# Reshaping a minibinder against a GreA/GreB family elongation factor

The target was a GreA/GreB family transcription elongation factor from the bacterium Glaciecola, and the sequence used may represent a single domain of it. Its binding site spanned a helical face and a neighbouring region of strands and loops.

Target sequence: MQYKKNLIDHLILELEQAYQAALTEAKRAYSTSTDKANVAENKYDTLALEAAYLAEGQAKRAAQCLADLKATRTLEARDYSPGDAIAVGALIILEDEHEKSLSLFLAPVAGGLKFVVEERAIMVITPSSPLGRHLLGKFVDDEFEFTVGSRKKNYLISDIV

Starting binder, a helical miniprotein of 93 residues: MKEIEKLAEKYLKKLEKLVEKNEPDEEEKKALKKIRENLLGEKLEESIKEFKKIFKERPEMDPKAGTWDDYYKVLLYLDIIAKLYKKYKKLKQ

This is the structural model for those sequences.
């Protein structure tokens, strides 16, 4: 319980920081893209072009981060009981064919985020990600083959917390 | 013209560094090399499309809910490179 609460708090912190960074960069890039200073035309045209492309991208990112943050703030740390199926909020331990383990947190957003909480390395996945779709609804001790592109891996779900 | 070339190289270097930071597999490495080989050339858009397809198949990639910052930046840099190519091509006509 406390570990998952700390994990969710860390995720919220990461998203808050990403939101503020994206918002700051969008504002900076927007200001640069609309500046019409009288200078050497090709150099300043290129800077304005770069700034316009960045402003558009960062504004979209900021909107995504805000939506992600709102979704994550409603996420509750769930206690998993034996026999519960994997759902959003689960911390999942997988073992591959080489007994190498992966710790995955199934969240509504932030797929691909990697961080360490209390010395455990965590990767975030979502219900819509390729791996998340395979995991949703599964149980401890389930095995499955996962294929992405030309990559094949066999996984055992060794724990759900 | 030379400024667009410098900017494309700038963002390709940013892309390469970011992809390497995020543990690329051999297919991603190969596709990224094609982007470098075709920078500002006629096969660039095809090369970018190929890389995006491979990159979006990452196990943790979520096409619907949101993409974490590094992965978003990979896609952003690819978009910038593609836009720079379109501008470059237009200026050569």
């Amino acid at each position: 319980m406390q570990y998952k609460k700390n994990l969710i708090d860390h995720l919220i912190l990461e998203l808050e920081q990403a939101y503020q960074a994206a918002l700051t960069e969008a504002k900076r890039a927007y200001s640069t893209s609309t500046d019409k200073a009288n200078v050497a035309e090709n150099k300043y045209d290129t800077l304005a072009l770069e700034a316009a492309y960045l402003a558009e991208g960062q504004a979209k990112r900021a909107a995504q981060c805000l939506a992600d943050l709102k979704a994550t703030r409603t996420l509750e740390a769930r206690d998993y009981s034996p026999g519960d199926a994997i759902a959003v909020g689960a911390l999942i331990i997988l073992e591959d064919e080489h007994e190498k383990s992966l710790s995955l947190f199934l969240a509504p957003v932030a797929g691909g985020l990697k961080f360490v909480v209390e010395e455990r390395a965590i990767m975030v996945i979502t219900p819509s990600s390729p791996l998340g779709r395979h995991l949703l609804g599964k149980f401890v001790d389930d095995e499955f083959e996962f294929t992405v592109g030309s990559r094949k891996k066999n996984y055992l779900i060794s724990d759900i917390v | 013209m030379k400024e667009i070339e410098k900017l494309a190289e700038k963002y390709l270097k940013k892309l390469e560094k970011l992809v390497e930071k995020n543990e690329p597999d051999e297919e991603e490495k190969k596709a990224l090399k094609k982007i470098r080989e075709n920078l500002l050339g006629e096969k660039l858009e095809e090369s970018i499309k190929e890389f995006k397809k491979i990159f979006k198949e990452r196990p943790e990639m979520d096409p619907k809910a949101g993409t974490w910052d590094d992965y978003y930046k990979v896609l952003l840099y690819l978009d910038i490179i593609a836009k720079l190519y379109k501008k470059y091509k237009k200026l050569k006509q």

Nothing was measured in a laboratory: every structure was computed, and each effect was judged from the predicted interface. Each mutant was made from the best design so far, the incumbent, and compared with it.

## The helical face and the binder's loop

The first mutant combined Ile80Tyr and Lys83Leu in binder helix 4, and it scored level with the starting design. Ile80 had rested against target Tyr53 and Leu54, whereas the tyrosine lay against Glu50 and Tyr53. Leu83 kept the lysine's contact with target Tyr53 and reached Leu49, but could not form its salt bridge to Glu56. Binder Leu76 also settled against Tyr53. New nonpolar contact may have offset the lost charge pair, and the start remained the incumbent.

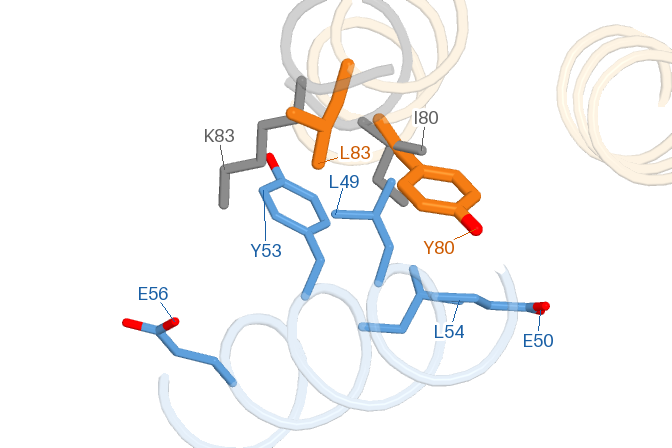
Ile80Tyr and Lys83Leu beside target Leu49, Glu50, Tyr53, Leu54 and Glu56, with old side chains in gray, new ones in orange and target residues in blue. Throughout, dashed lines are the polar contacts of just the one model drawn; the text goes by what most predictions agree on, which may be fewer bonds.

Glu57Ser in helix 3, paired with Ala65Met in the following loop, left predicted binding essentially unchanged. Glu57 had leaned on target Val148 and Ala65 on target Val109. The serine only grazed target Pro130, and the methionine only grazed Gln64. Neither original contact appeared essential, and the pair was not kept.

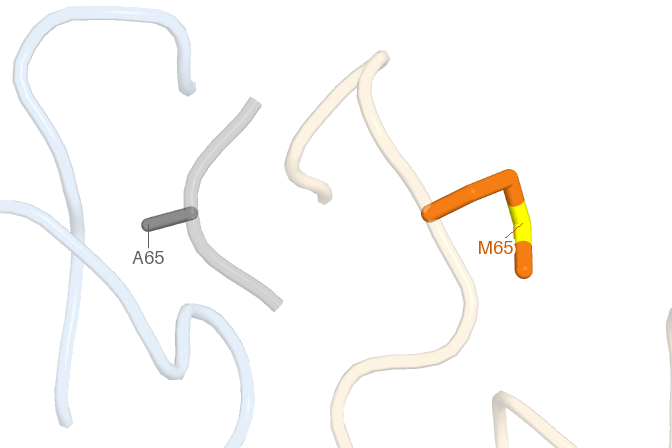
Ala65Met, with the old binder laid onto the new pose and no target residue near enough to draw.

Tyr11Phe, in helix 1, came out far behind in the prediction. Tyr11 had hydrogen-bonded to target Glu50 while lying against Glu50 and Leu54, and the mutant could not be placed reliably on the target. Phenylalanine lacks only the hydroxyl, so the bond from that group to the carboxylate probably helped fix helix 1 in position. Tyrosine stayed.

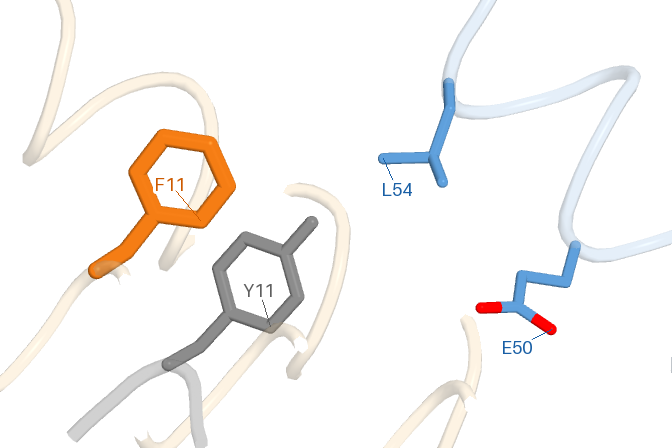
Tyr11Phe with target Glu50 and Leu54.

The loop replacement Thr67Gln ranked alongside the incumbent and was set aside. Thr67 had made a backbone hydrogen bond to target Arg61, while the glutamine merely brushed Gly111. Binder Tyr72 switched its hydrogen bond from the backbone of target Gly57 to Gln58, and binder Pro63 met target Ser128. These polar contacts seemed exchangeable at little cost.

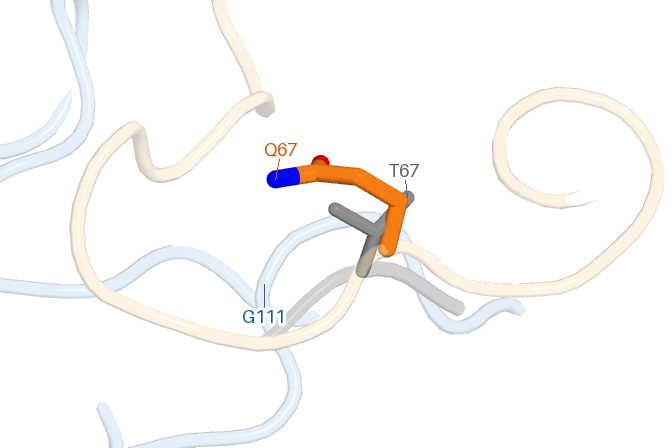
Thr67Gln near target Gly111.

Lys87Val, in helix 4, was predicted to diminish binding sharply. Lys87 had lain against target Leu49, and with valine no dependable binding arrangement emerged. A lysine's long hydrocarbon stem can cover a nonpolar neighbour while its charge stays in water. Valine is shorter and less comfortable in a helix, and either property might have mattered, although one contact hardly explained so large a drop. Lysine was retained.

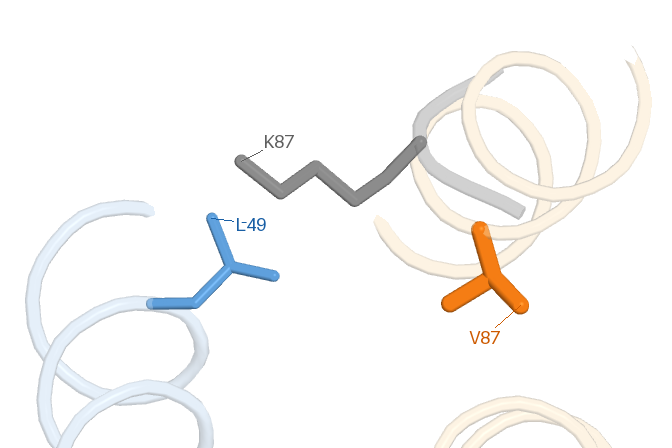
Lys87Val laid onto the earlier design's pose, beside target Leu49.

With Asp62Phe in the loop, the ranking hardly moved. Asp62 had hydrogen-bonded to target Thr126 and touched Ser128, but the phenylalanine only skimmed Gly112, and the binder shifted. Binder Pro59 lost its hold on target Leu131 and Phe146. In helix 4, Tyr72 reached target Gln64, Leu76 reached Gly57, and Lys83 came near the like charge of target Lys60. The two arrangements were apparently about equivalent, so the incumbent stood.

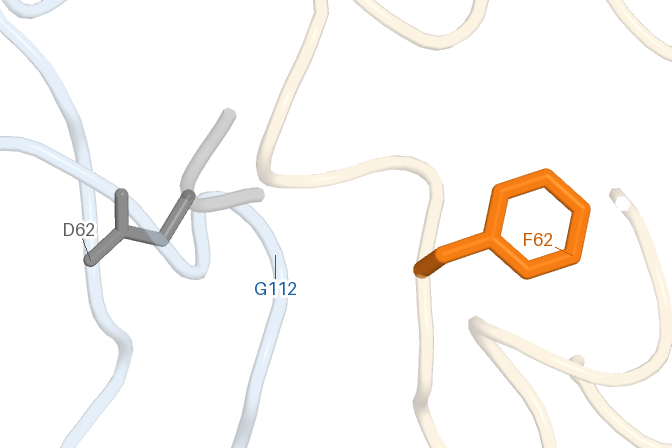
Asp62Phe near target Gly112, with the old binder laid onto the new pose.

## Helix 4 and its approach, around target Gly57

The mutant carrying Tyr72Lys and Leu76Ile scored far below the incumbent. Tyr72 had covered target Gly57 and Arg61 and hydrogen-bonded to the Gly57 backbone, while Leu76 had sat loosely over target Tyr53, Leu54, Gly57 and Gln58. The mutant's placement was too uncertain to read contacts from. Lysine may have been repelled by target Arg61 and Lys60, or isoleucine's branch near the backbone may have fitted poorly. The blame could not be divided, and both were discarded.

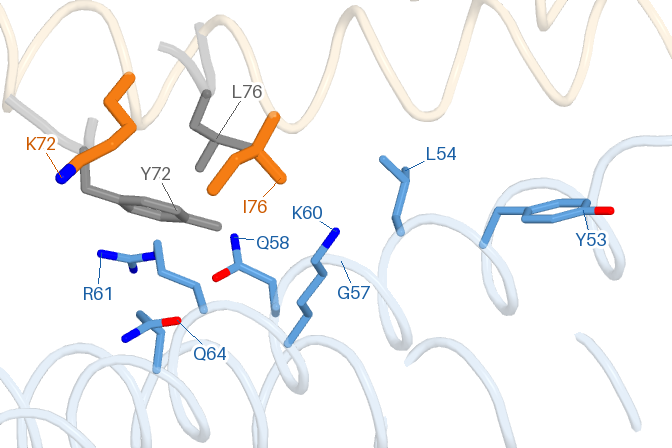
Tyr72Lys and Leu76Ile facing target Tyr53, Leu54, Gly57, Gln58, Lys60, Arg61 and Gln64.

Leu76Met on its own was predicted to boost binding. Where leucine had made only glancing contact, methionine lay firmly against target Gly57 and Gln58. Glycine leaves a hollow on a helix surface, and a long, flexible, unbranched side chain plausibly filled it better. Binder Pro59 also gained target Val148, and Pro63 gained Ser128. This mutant became the incumbent.

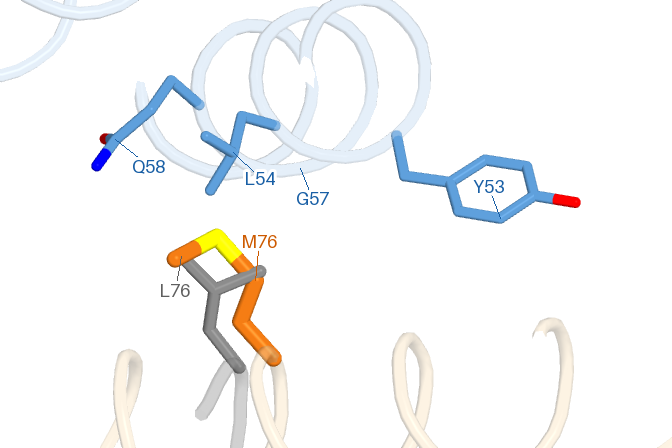
Leu76Met against target Tyr53, Leu54, Gly57 and Gln58.

One turn along the helix, Ile80Val ranked lower than the new incumbent. Isoleucine had spanned target Tyr53 and Leu54, but valine, one carbon smaller, reached only Tyr53. Binder Trp68 gained a hydrogen bond to target Asp68, while binder Glu60 lost a backbone bond with Gly112. Position 80 seemed to need enough bulk to cover the nonpolar patch, and isoleucine stayed.

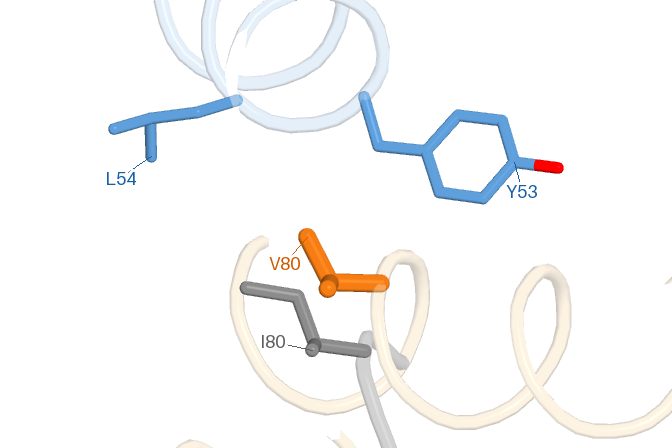
Ile80Val with target Tyr53 and Leu54.

Thr67Ala, in the loop leading into helix 4, made no appreciable difference to the prediction. The backbone bond to target Arg61 gave way to faint contacts with target Asp68, Ala110 and Gly111. Binder Tyr72 left the Gly57 backbone for target Gln64, Cys65 and a hydrogen bond to Asp68, and binder Pro63 came off Ser128. Like the earlier glutamine, alanine suggested that the threonine side chain contributed little. It was not adopted.

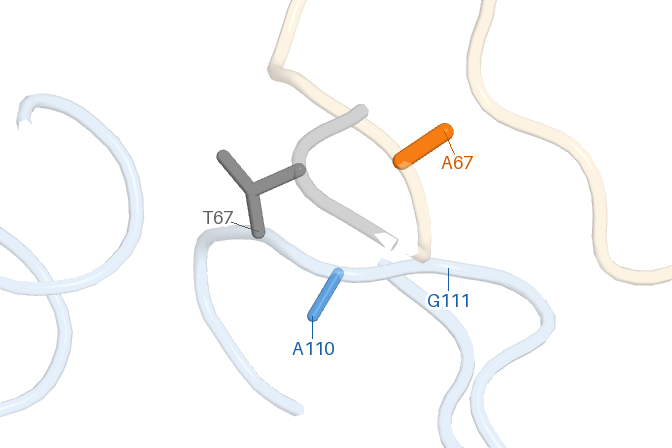
Thr67Ala near target Ala110 and Gly111, with the old binder laid onto the new pose.

Tyr72Asn scored about the same as the incumbent, which stayed in place. The ring's contacts with target Gly57 and Arg61 and its hydrogen bond disappeared, leaving asparagine at the fringe of Arg61 and Gln64. Binder Lys73 moved against Arg61 despite their like charges, Asp62 took over from Pro63 at target Ser128, and Glu60 lost backbone bonds to Gly112 and Ser129. The ring was evidently dispensable with Met76 present, so its removal alone may not have explained the earlier result with Tyr72Lys and Leu76Ile.

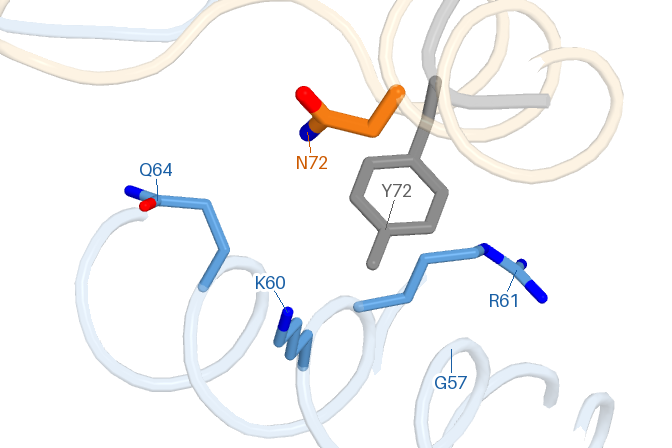
Tyr72Asn with target Gly57, Lys60, Arg61 and Gln64.

## Helix 3 and the loop against the target's strands

Pro59Met, in helix 3, came out ahead in the prediction. Pro59 had nestled against target Leu131, Phe146 and Val148, with a backbone hydrogen bond to Leu131. The binder shifted, and Met59 instead lay on target Gly112 and made a backbone hydrogen bond to Lys114. Binder Glu60 moved from Gly112 and Met123 to Gly111 and a hydrogen bond with Ser129, while binder Glu57 met Pro130. Removing proline's ring frees the backbone, which may have let this segment settle more closely along the strand. Met59 joined Met76 in the incumbent.

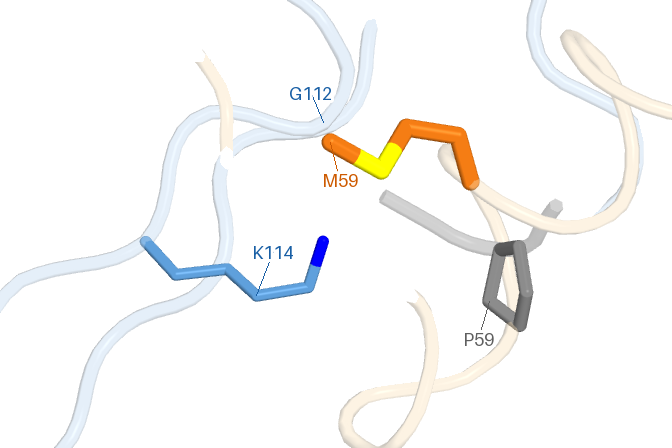
Pro59Met with target Gly112 and Lys114, the old binder laid onto the new pose.

Together, Ala65Phe in the loop and Lys73Gln in helix 4 ranked higher again. Ala65 had by then been only marginally in touch with target Lys114, whereas Phe65 formed a backbone hydrogen bond to it, and binder Pro63 gained target Met123. Neither residue at position 73 contacted the target consistently. The phenylalanine may have steadied the loop, or removing a positive charge may have helped near target Arg61. Neither replacement was tested alone, and both were carried forward.

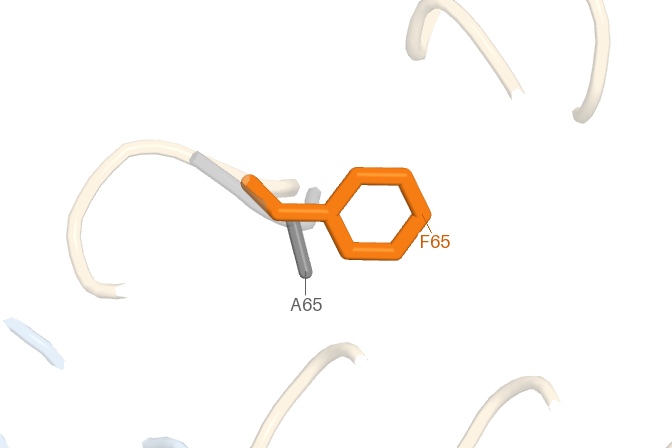
Ala65Phe, with no target residue near enough to draw.

Asp62Glu was predicted to diminish binding. In this incumbent, Asp62 had only brushed target Lys114 and Met123. The longer glutamate reached Val148 and formed a salt bridge with target Arg151, and binder Trp68 and Tyr72 added contacts with the target's helices. However, binder Met59 and Phe65 both lost their backbone bonds to Lys114. The new charge pair may have drawn the loop away from more valuable contacts, so aspartate was kept.

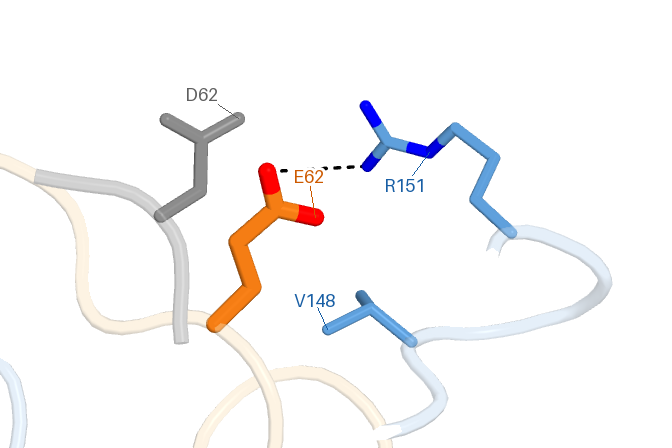
Asp62Glu with target Val148 and Arg151.

Glu60Ile fell far below the incumbent. Glu60 had fitted against target Gly111 and Ser129 and hydrogen-bonded to the serine, but isoleucine made only slight contact with Thr126 and Ser129. Binder Met59 lost both Gly112 and Lys114, and Glu57 lost Pro130. A new backbone bond from binder Lys64 to Lys114, and Trp68 contacts with target Leu15 and Ala18, did not compensate. This polar spot appeared to need a hydrogen-bonding side chain to keep the segment seated, and glutamate remained.

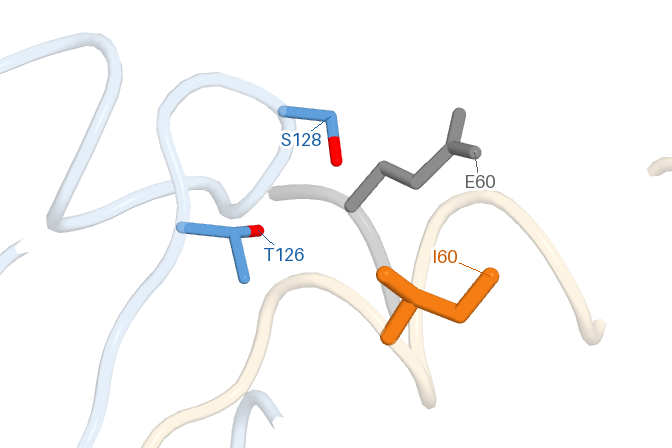
Glu60Ile near target Thr126 and Ser128, with the old binder laid onto the new pose.

## Helices 1 and 4 around target Glu50

Leu7Gln combined with Ile80Thr ranked much lower than the incumbent. Leu7 had rested on target Thr46 and Glu50, and glutamine exchanged that packing for a hydrogen bond to Glu50. Thr80 lost target Tyr53 and scarcely reached Leu54. Both replacements put polar groups where nonpolar ones had covered the target helix. The earlier valine result made position 80 a likely contributor, though its share was unknown, and neither was kept.

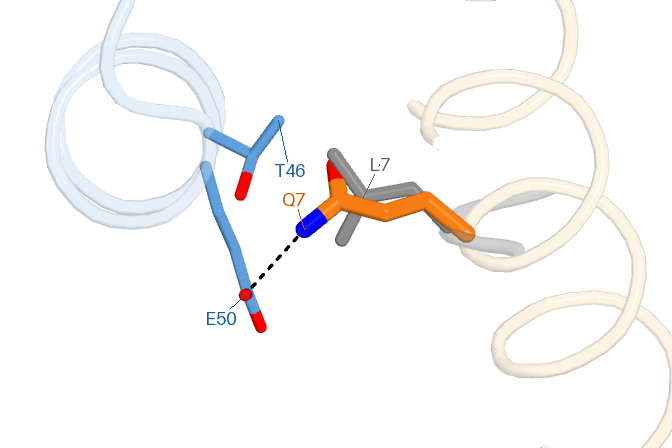
Leu7Gln with target Thr46 and Glu50.

## What the target wanted

The best design carried Pro59Met, Ala65Phe, Lys73Gln and Leu76Met. It ranked far above the start, and its interface was predicted with confidence.

Final sequence: MKEIEKLAEKYLKKLEKLVEKNEPDEEEKKALKKIRENLLGEKLEESIKEFKKIFKERMEMDPKFGTWDDYYQVLMYLDIIAKLYKKYKKLKQ

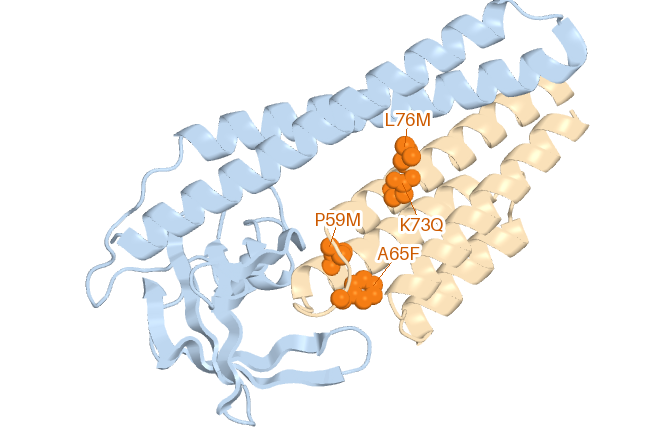
The final complex, with the target in pale blue, the binder in pale orange and side chains that differ from the start as orange spheres.

On the target's helical face, the predictions favored close nonpolar coverage supported by selected polar bonds. Binder Met76 covered target Leu54, Gly57 and Gln58, Ile80 spanned Tyr53 and Leu54, and the long Lys87 lay over Leu49. Binder Tyr11 needed its hydroxyl for target Glu50, with Leu7 packed alongside. Binder Trp68, against target Ala110, Gly112 and Leu113, and the salt bridges from Lys10 to target Glu50 and Asp69 to target Arg61 were also present but never directly tested.

At the strands and loops, the predictions favored methionine over proline at binder position 59, backbone hydrogen bonds from Met59 and Phe65 to target Lys114, and a polar Glu60 at target Ser129. Phe65 was supported only in combination with Gln73. Position 67 was tolerant, and position 72 accepted a small neutral side chain.

The predictions argued against shortening positions 80 or 87, removing the hydroxyl at 11, or placing isoleucine at 60. They also disfavored lysine at 72 with isoleucine at 76, and polar residues at 7 and 80 together. An added salt bridge, as with Glu62, was a poor trade when it came with the loss of the backbone bonds to target Lys114.